Designing a Minibinder for a Glutaredoxin Family Protein

The surface this binder covers on its target, a glutaredoxin family protein, is built mostly from loops and helices. It presents two tryptophans and a phenylalanine among acidic and basic side chains. The binder has 63 residues and meets this surface with two helices, the loop between them and a proline-rich leading segment.

Target sequence: MSEITLTLIGKPGCHLCDDAEAVVATVVKALPEQNIAVEELSIEDDKELFDSYWDQIPVLLINGKVHNYWRIDPERLTTALKELS

Starting binder: GPPPPPPDPEILDAWLDLLPIAVRALRSGGGSEDMRRRVIRIIRILRENPRYREAVDRILRNA

A model of the two together, with the target as the first chain:
Amino acid sequence: MSEITLTLIGKPGCHLCDDAEAVVATVVKALPEQNIAVEELSIEDDKELFDSYWDQIPVLLINGKVHNYWRIDPERLTTALKELS
Amino acid sequence: GPPPPPPDPEILDAWLDLLPIAVRALRSGGGSEDMRRRVIRIIRILRENPRYREAVDRILRNA
Repeated sequence: MSEITLTLIGKPGCHLCDDAEAVVATVVKALPEQNIAVEELSIEDDKELFDSYWDQIPVLLINGKVHNYWRIDPERLTTALKELS
Repeated sequence: GPPPPPPDPEILDAWLDLLPIAVRALRSGGGSEDMRRRVIRIIRILRENPRYREAVDRILRNA
């Protein structure tokens, strides 16, 4: 079973980003049998990330592919992760 | 690209928070053409909303 990588692109001090982080943490915790790695990136640290995503954060990528922008539905995320496993 | 979301206050607030940085980047010769188009569209959206119009105009004067 391959590792699933969740990439959350956001920035410090962003309320929507804090909310998205909490949703991801909750969903991942509820799926302990899946091999999920979570990484967090900031638009403040990379000009290409800023150029691409400043108006869309938080952005959640699943294995490099955009899952959602701005808000994350925990049920929809759970379904997507289960379909990959 | 992503579909435009319905305007909601949390998203509009987040755009306004970052707009000064985005405008300064464009005025300094940075940013892609796609980024420029998105900034212009977002300025128009925010300026059409009376709640945000003065703040946007201030950003454009000062950035």

All structures here, and all verdicts on whether a change strengthens, weakens or preserves binding, are computed rather than measured. Each trial alters the best binder so far, called the parent, and is compared with it.

Trial 1 makes W15Q in the binder's first helix, where Trp15 lies against the target's Asp55 and hydrogen bonds to its backbone. With this change, the target is predicted to find the binder a much unchanged partner. Gln15 keeps both interactions, suggesting that the large ring is dispensable. The starting design remains the parent.

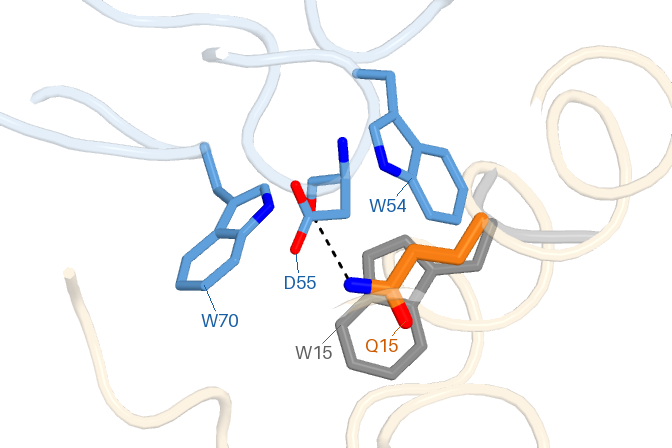
W15Q beside target Trp54, Asp55 and Trp70, with the old side chain gray, the new one orange and target residues blue. Dashes in these pictures mark polar contacts in a single prediction; the text follows the consensus of the predictions, so the two can differ.

Trial 2 combines I11D, D17Y and R38N. In the parent, Ile11 touches target Trp70, Asp17 pairs with target Lys11, and Arg38 forms salt bridges with target Asp51 and Asp55. The variant is predicted to bind far worse. It has no reliable pose, so its contacts cannot be read. Giving up charge pairs and a nonpolar contact together is a plausible cause.

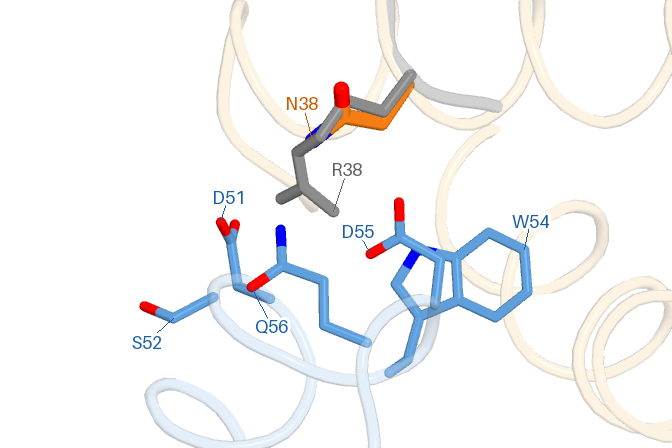
R38N laid onto the parent's pose, near target Asp51, Trp54 and Asp55.

Trial 3 makes A14L in the first helix, where Ala14 has no lasting contact with the target. The change is computed to favor binding. Leu14 reaches target Ile57, probably filling space that a methyl group leaves empty with a good nonpolar match. A14L is carried forward.

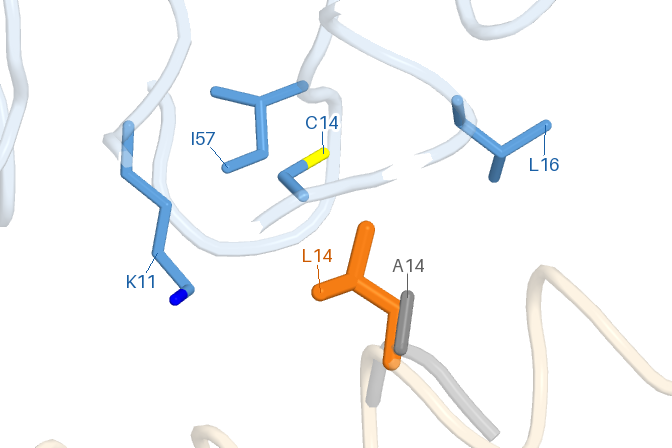
A14L among target Lys11, Cys14, Leu16 and Ile57.

Trial 4 combines L19D, A22L and S32D. The binder's Leu19 grazes target Trp54, Ala22 sits against target Phe50 and Trp54, and Ser32 hydrogen bonds to target Asp51. The target is expected to find this variant a far looser partner, and its placement is uncertain. Crowding at 22, charge beside a ring at 19 and repulsion between acids at 32 could each contribute.

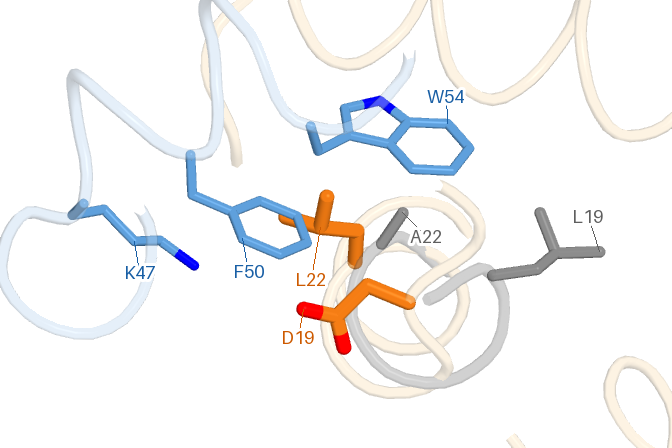
A22L and L19D laid onto the parent's pose, near target Lys47, Phe50 and Trp54.

Trial 5 makes E10D in the first helix, where Glu10 touches target Leu16 and pairs with target Arg71. Predicted binding is about the same. Asp10 keeps both contacts and adds target His15, so the shorter acid seems adequate here. Like other neutral changes, it is not adopted.

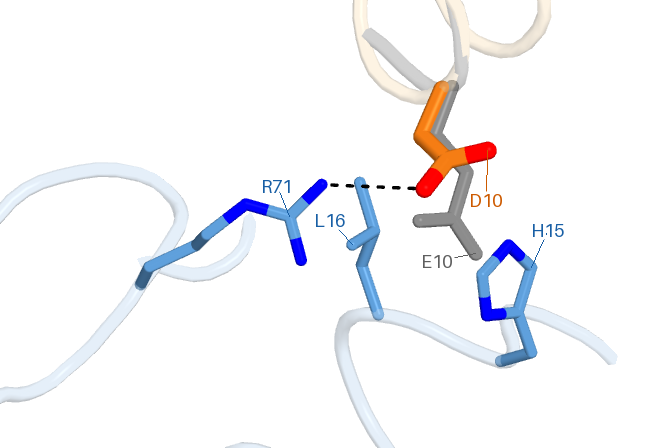
E10D beside target His15, Leu16 and Arg71.

Trial 6 makes I21R, replacing a first-helix residue that rests on target Phe50. The change has a neutral influence on modelled binding. Arg21 stays on the ring and forms a salt bridge with target Glu44, while binder Asp17 gains one with target Lys11. Such pairs may only repay the cost of taking charges out of water.

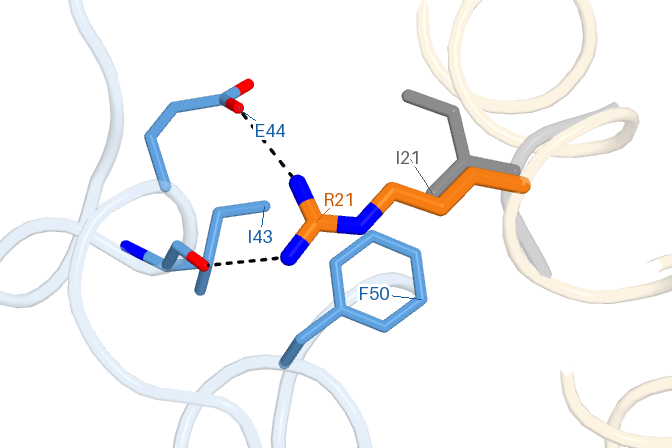
I21R beside target Ile43, Glu44 and Phe50.

Trial 7 makes P5Q in the leading segment, where Pro5 lies on target Trp70. The target is predicted to find this an equivalent partner. Gln5 makes no persistent contact, which suggests that this proline's contact alone is worth little.

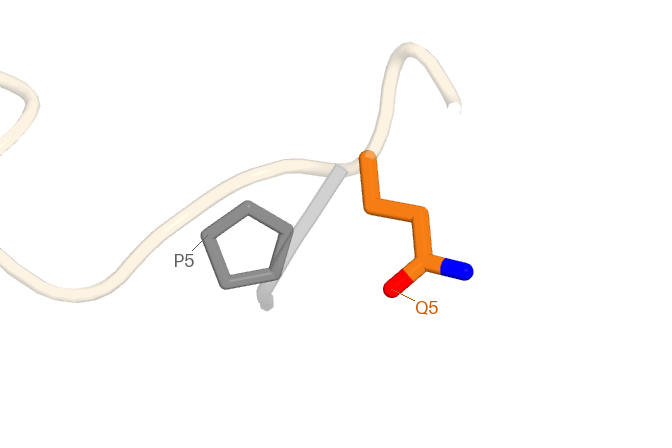
P5Q, with the old binder laid onto the new pose.

Trial 8 makes L19V in the first helix, where Leu19 only brushes target Trp54. The variant is computed to bind worse. Val19 actually sits more fully against that tryptophan, so the contacts do not explain the loss. Valine branches close to the backbone and may support the helix less well than leucine.

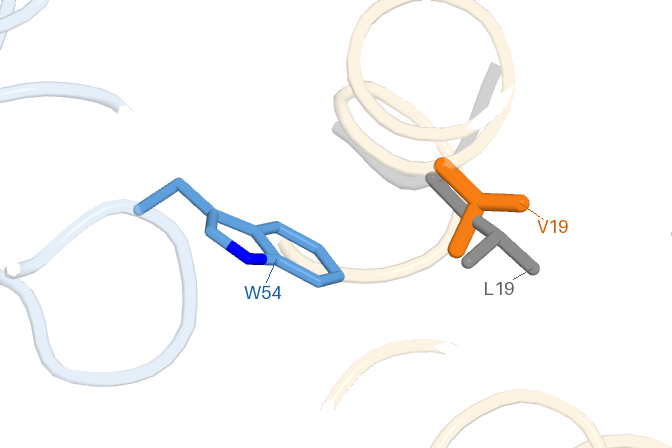
L19V beside target Trp54.

Trial 9 makes I42V in the second helix, where Ile42 touches target Trp54 and Asp55. The change has little influence on predicted binding. Val42 loses the aspartate but keeps the tryptophan, probably the more useful neighbor for a nonpolar side chain.

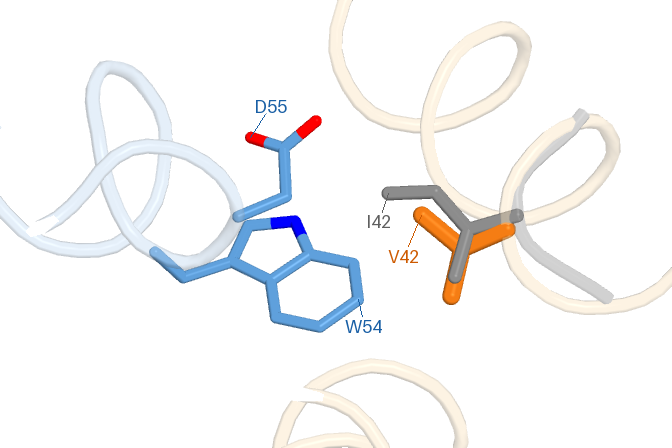
I42V beside target Trp54 and Asp55.

Trial 10 combines E10D, I11T and G31A. The parent's Glu10 meets target Leu16 and Arg71, Ile11 meets target Trp70, and Gly31, in the connecting loop, skims target Asp51. The result is expected to be a looser partner. Asp10 touches target His15 and Leu16 but lacks the salt bridge, Thr11 only grazes target Leu16, and Ala31 has no steady contact. Since E10D alone is neutral, polarity at 11 is a reasonable suspect, though it is not isolated.

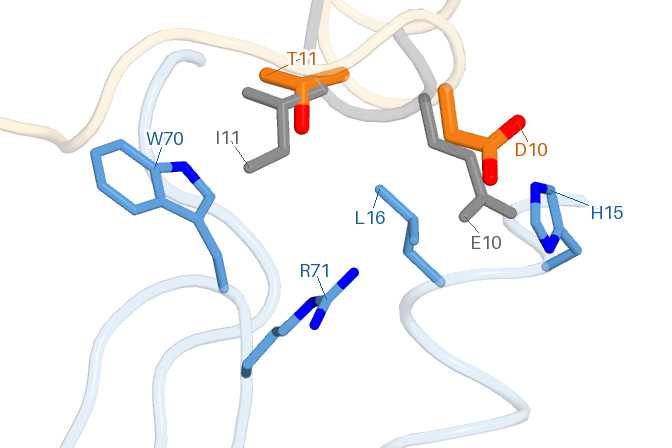
E10D and I11T among target His15, Leu16, Trp70 and Arg71.

Trial 11 combines W15Q, A25M and A63V. The binder's Trp15 contacts target Asp55, Ala25 in the first helix just reaches target Lys47, and the terminal Ala63 has no regular contact. This variant is predicted to bind better, and all three changes join A14L in the parent.

Gln15 preserves the backbone hydrogen bond, Met25 lies on target Phe50, and Val63 stays out of the interface. The leading segment also gains contacts, Pro2 with target Gln56 and Pro3 with target Tyr69 and Trp70. A flexible methionine against an aromatic ring is an appealing explanation, but the credit belongs to the set.

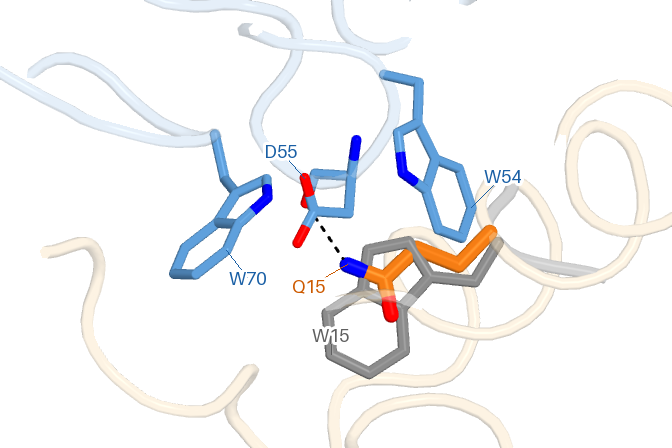
W15Q beside target Trp54, Asp55 and Trp70.

Trial 12 applies I21R to the new parent, whose Ile21 still rests on target Phe50. The computed effect on binding is again neutral. Arg21 keeps that contact and now hydrogen bonds to the backbone of target Ile43. Its hydrocarbon stem apparently stands in for isoleucine.

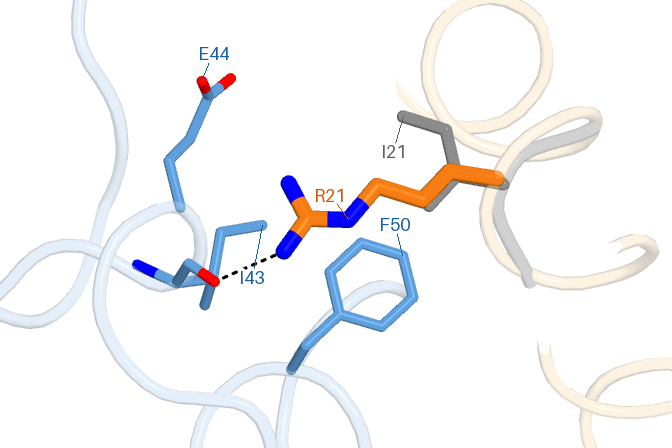
I21R near target Ile43, Glu44 and Phe50.

Trial 13 makes I11V, shortening a first-helix side chain that touches target Trp70. The target is expected to hold this variant about as tightly. Val11 retains the contact, although binder Gln15 no longer packs against target Asp55. A smaller nonpolar group seems sufficient at 11.

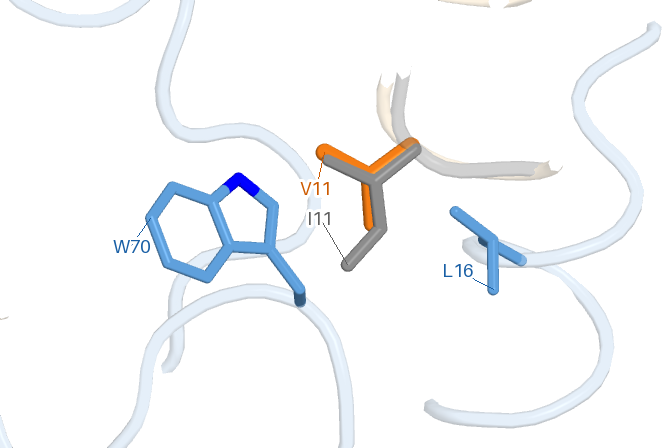
I11V beside target Leu16 and Trp70.

Trial 14 makes G31A alone, where the binder's Gly31 lightly touches target Asp51. The variant is predicted to bind about the same. Ala31 remains a marginal contact, and binder Met25 now also reaches that aspartate. The loop appears to have room for a methyl group.

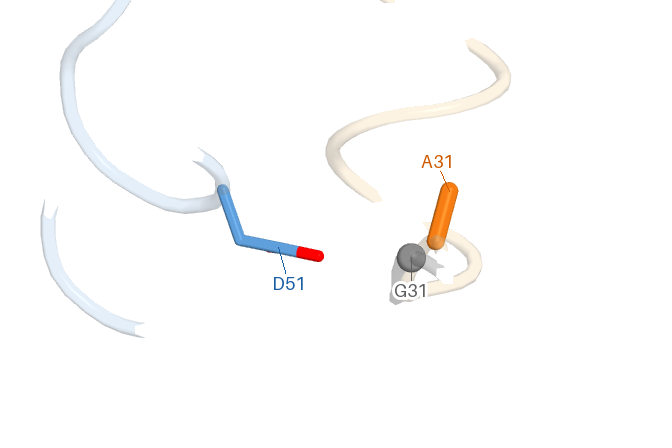
G31A beside target Asp51.

Trial 15 makes P3N, replacing a proline that lies against target Tyr69 and Trp70. The change is neutral for modelled binding. Asn3 has no stable contact, and the binder's Pro2 and Pro6 leave target Gln56 and Trp70 respectively. As in trial 7, the prolines seem to contribute less than their contacts suggest.

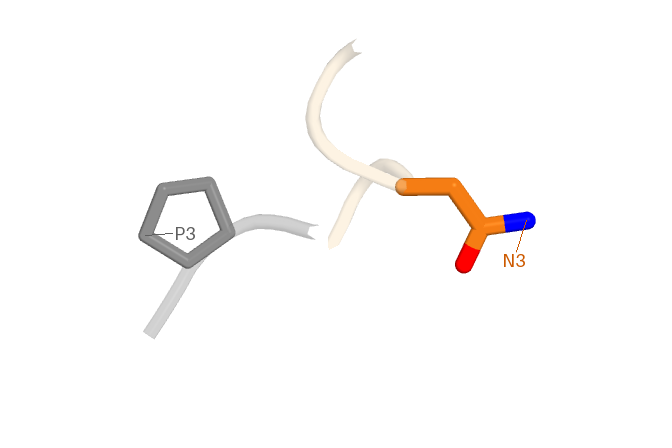
P3N, with the old binder laid onto the new pose.

Trial 16 combines D8W, Q15R and S32N. In the parent, Asp8 pairs with target Arg71, Gln15 engages target Asp55, and Ser32 hydrogen bonds to target Asp51 through both backbone and side chain. The target is predicted to find this a far looser partner. Trp8 touches the arginine without a salt bridge, Arg15 keeps the old contacts, and Asn32 disengages. Binder Leu18 also loses target Ile57, and Met35 loses target Trp54. The missing polar anchors at 8 and 32 are likely causes, though their shares are unknown.

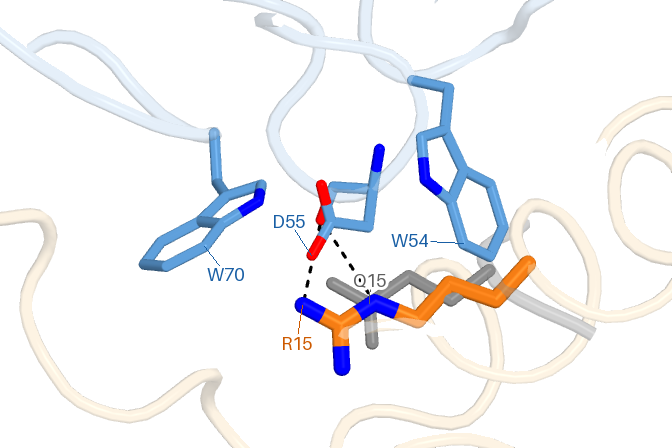
Q15R beside target Trp54, Asp55 and Trp70.

Trial 17 combines P5I, I21T and I42Y. The binder's Pro5 touches target Trp70, Ile21 touches target Phe50, and Ile42 touches target Trp54 and Asp55. The variant is computed to bind worse. Ile5 loses its contact, while Thr21 and Tyr42 keep their aromatic partners. Elsewhere, binder Pro7 and Leu19 gain target Trp70 and Trp54 respectively, and Pro3 leaves target Tyr69. Threonine may cover its ring poorly, or tyrosine may be too bulky, but the contacts do not settle the matter.

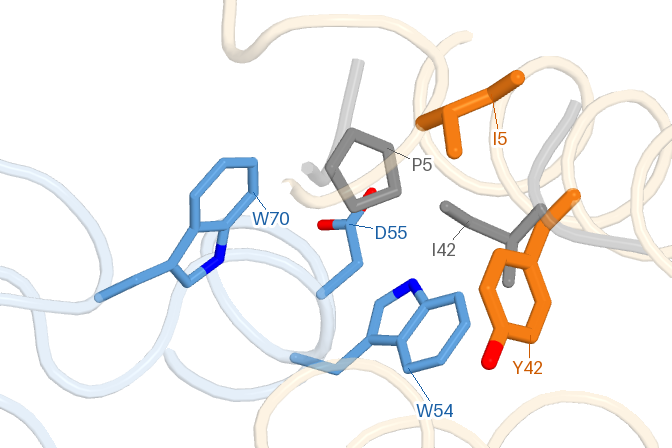
I42Y and P5I with target Trp54, Asp55 and Trp70.

Trial 18 makes G31L at the loop glycine that skims target Asp51. The change strongly disfavors predicted binding. Leu31 itself scarcely meets the target, but other binder contacts shift. Ser32 loses a hydrogen bond to target Asp51, Met35 leaves target Phe50, and Arg38 moves its hydrogen bond from the backbone of target Asp51 to that of Ser52. Because alanine is tolerated, the likely problem is bulk that distorts the loop, rather than a strict need for glycine.

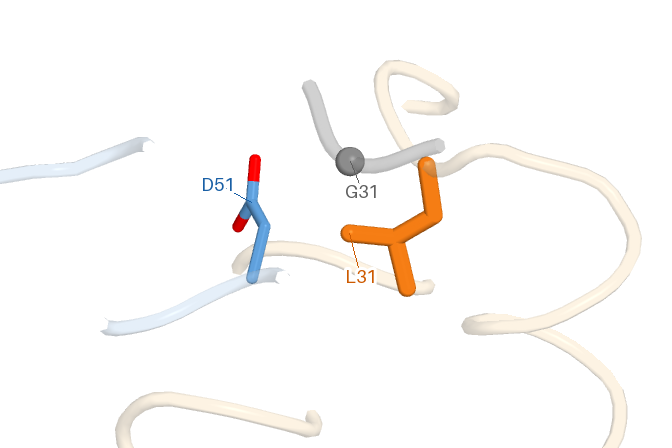
G31L beside target Asp51.

Trial 19 combines P3K, E10D and L18K. The parent's Pro3 touches target Tyr69 and Trp70, Glu10 meets target Leu16 and Arg71, and Leu18 nestles among target Lys11, Ile43, Trp54 and Ile57. The variant is expected to be a far looser partner. Lys3 makes no lasting contact, Asp10 keeps the old ones, and Lys18 loses both isoleucines. Since single changes at 3 and 10 are tolerated, the likeliest cause is a positive charge at 18, in a largely nonpolar pocket beside a target lysine. L18K is not tested alone, however.

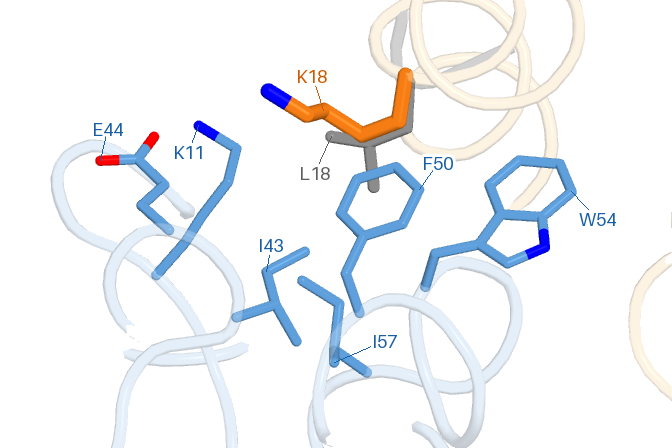
L18K among target Lys11, Ile43, Trp54 and Ile57.

The best design overall comes from trial 11. It carries A14L, W15Q, A25M and A63V, and is predicted to bind better than the start, with a confidently modelled interface.

Final binder: GPPPPPPDPEILDLQLDLLPIAVRMLRSGGGSEDMRRRVIRIIRILRENPRYREAVDRILRNV

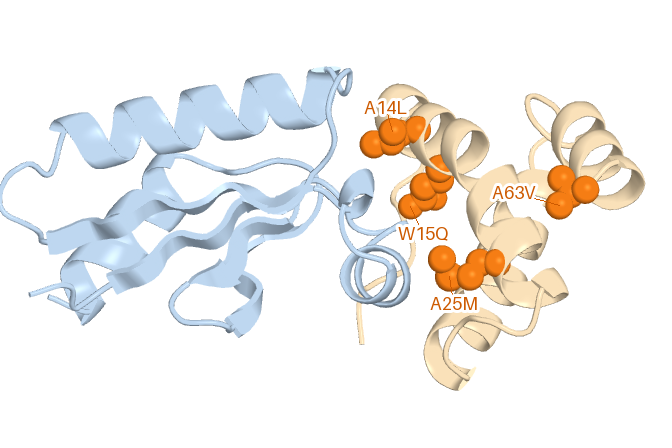
The final complex, with the target pale blue, the binder pale orange and side chains that differ from the start as orange spheres.

The predictions favor a binder that covers the target's Phe50, Trp54 and Ile57 with nonpolar side chains. On the binder, Leu18 is central, supported by Ile21, Ala22, Met25, Met35, Val39 and Ile42, and leucine at 14 is the one gain traced to a single change. Valine suffices at 11 or 42, and arginine can serve at 21. Around this core, the favored designs keep acids at 8 and 10 for target Arg71, a hydrogen bond donor at 15 for the backbone of target Asp55, Ser32 for target Asp51, and Arg38 for target Asp51 and Asp55.

The predictions argue against a bulky residue at binder position 31 and valine at 19. Less certainly, since the evidence comes from combined changes, they argue against charge at 18 or 19, polarity at 11, and removal of the polar anchors. Extra polar contacts at the rim bring no clear predicted benefit, and the binder's Pro3 or Pro5 can be replaced at little predicted cost.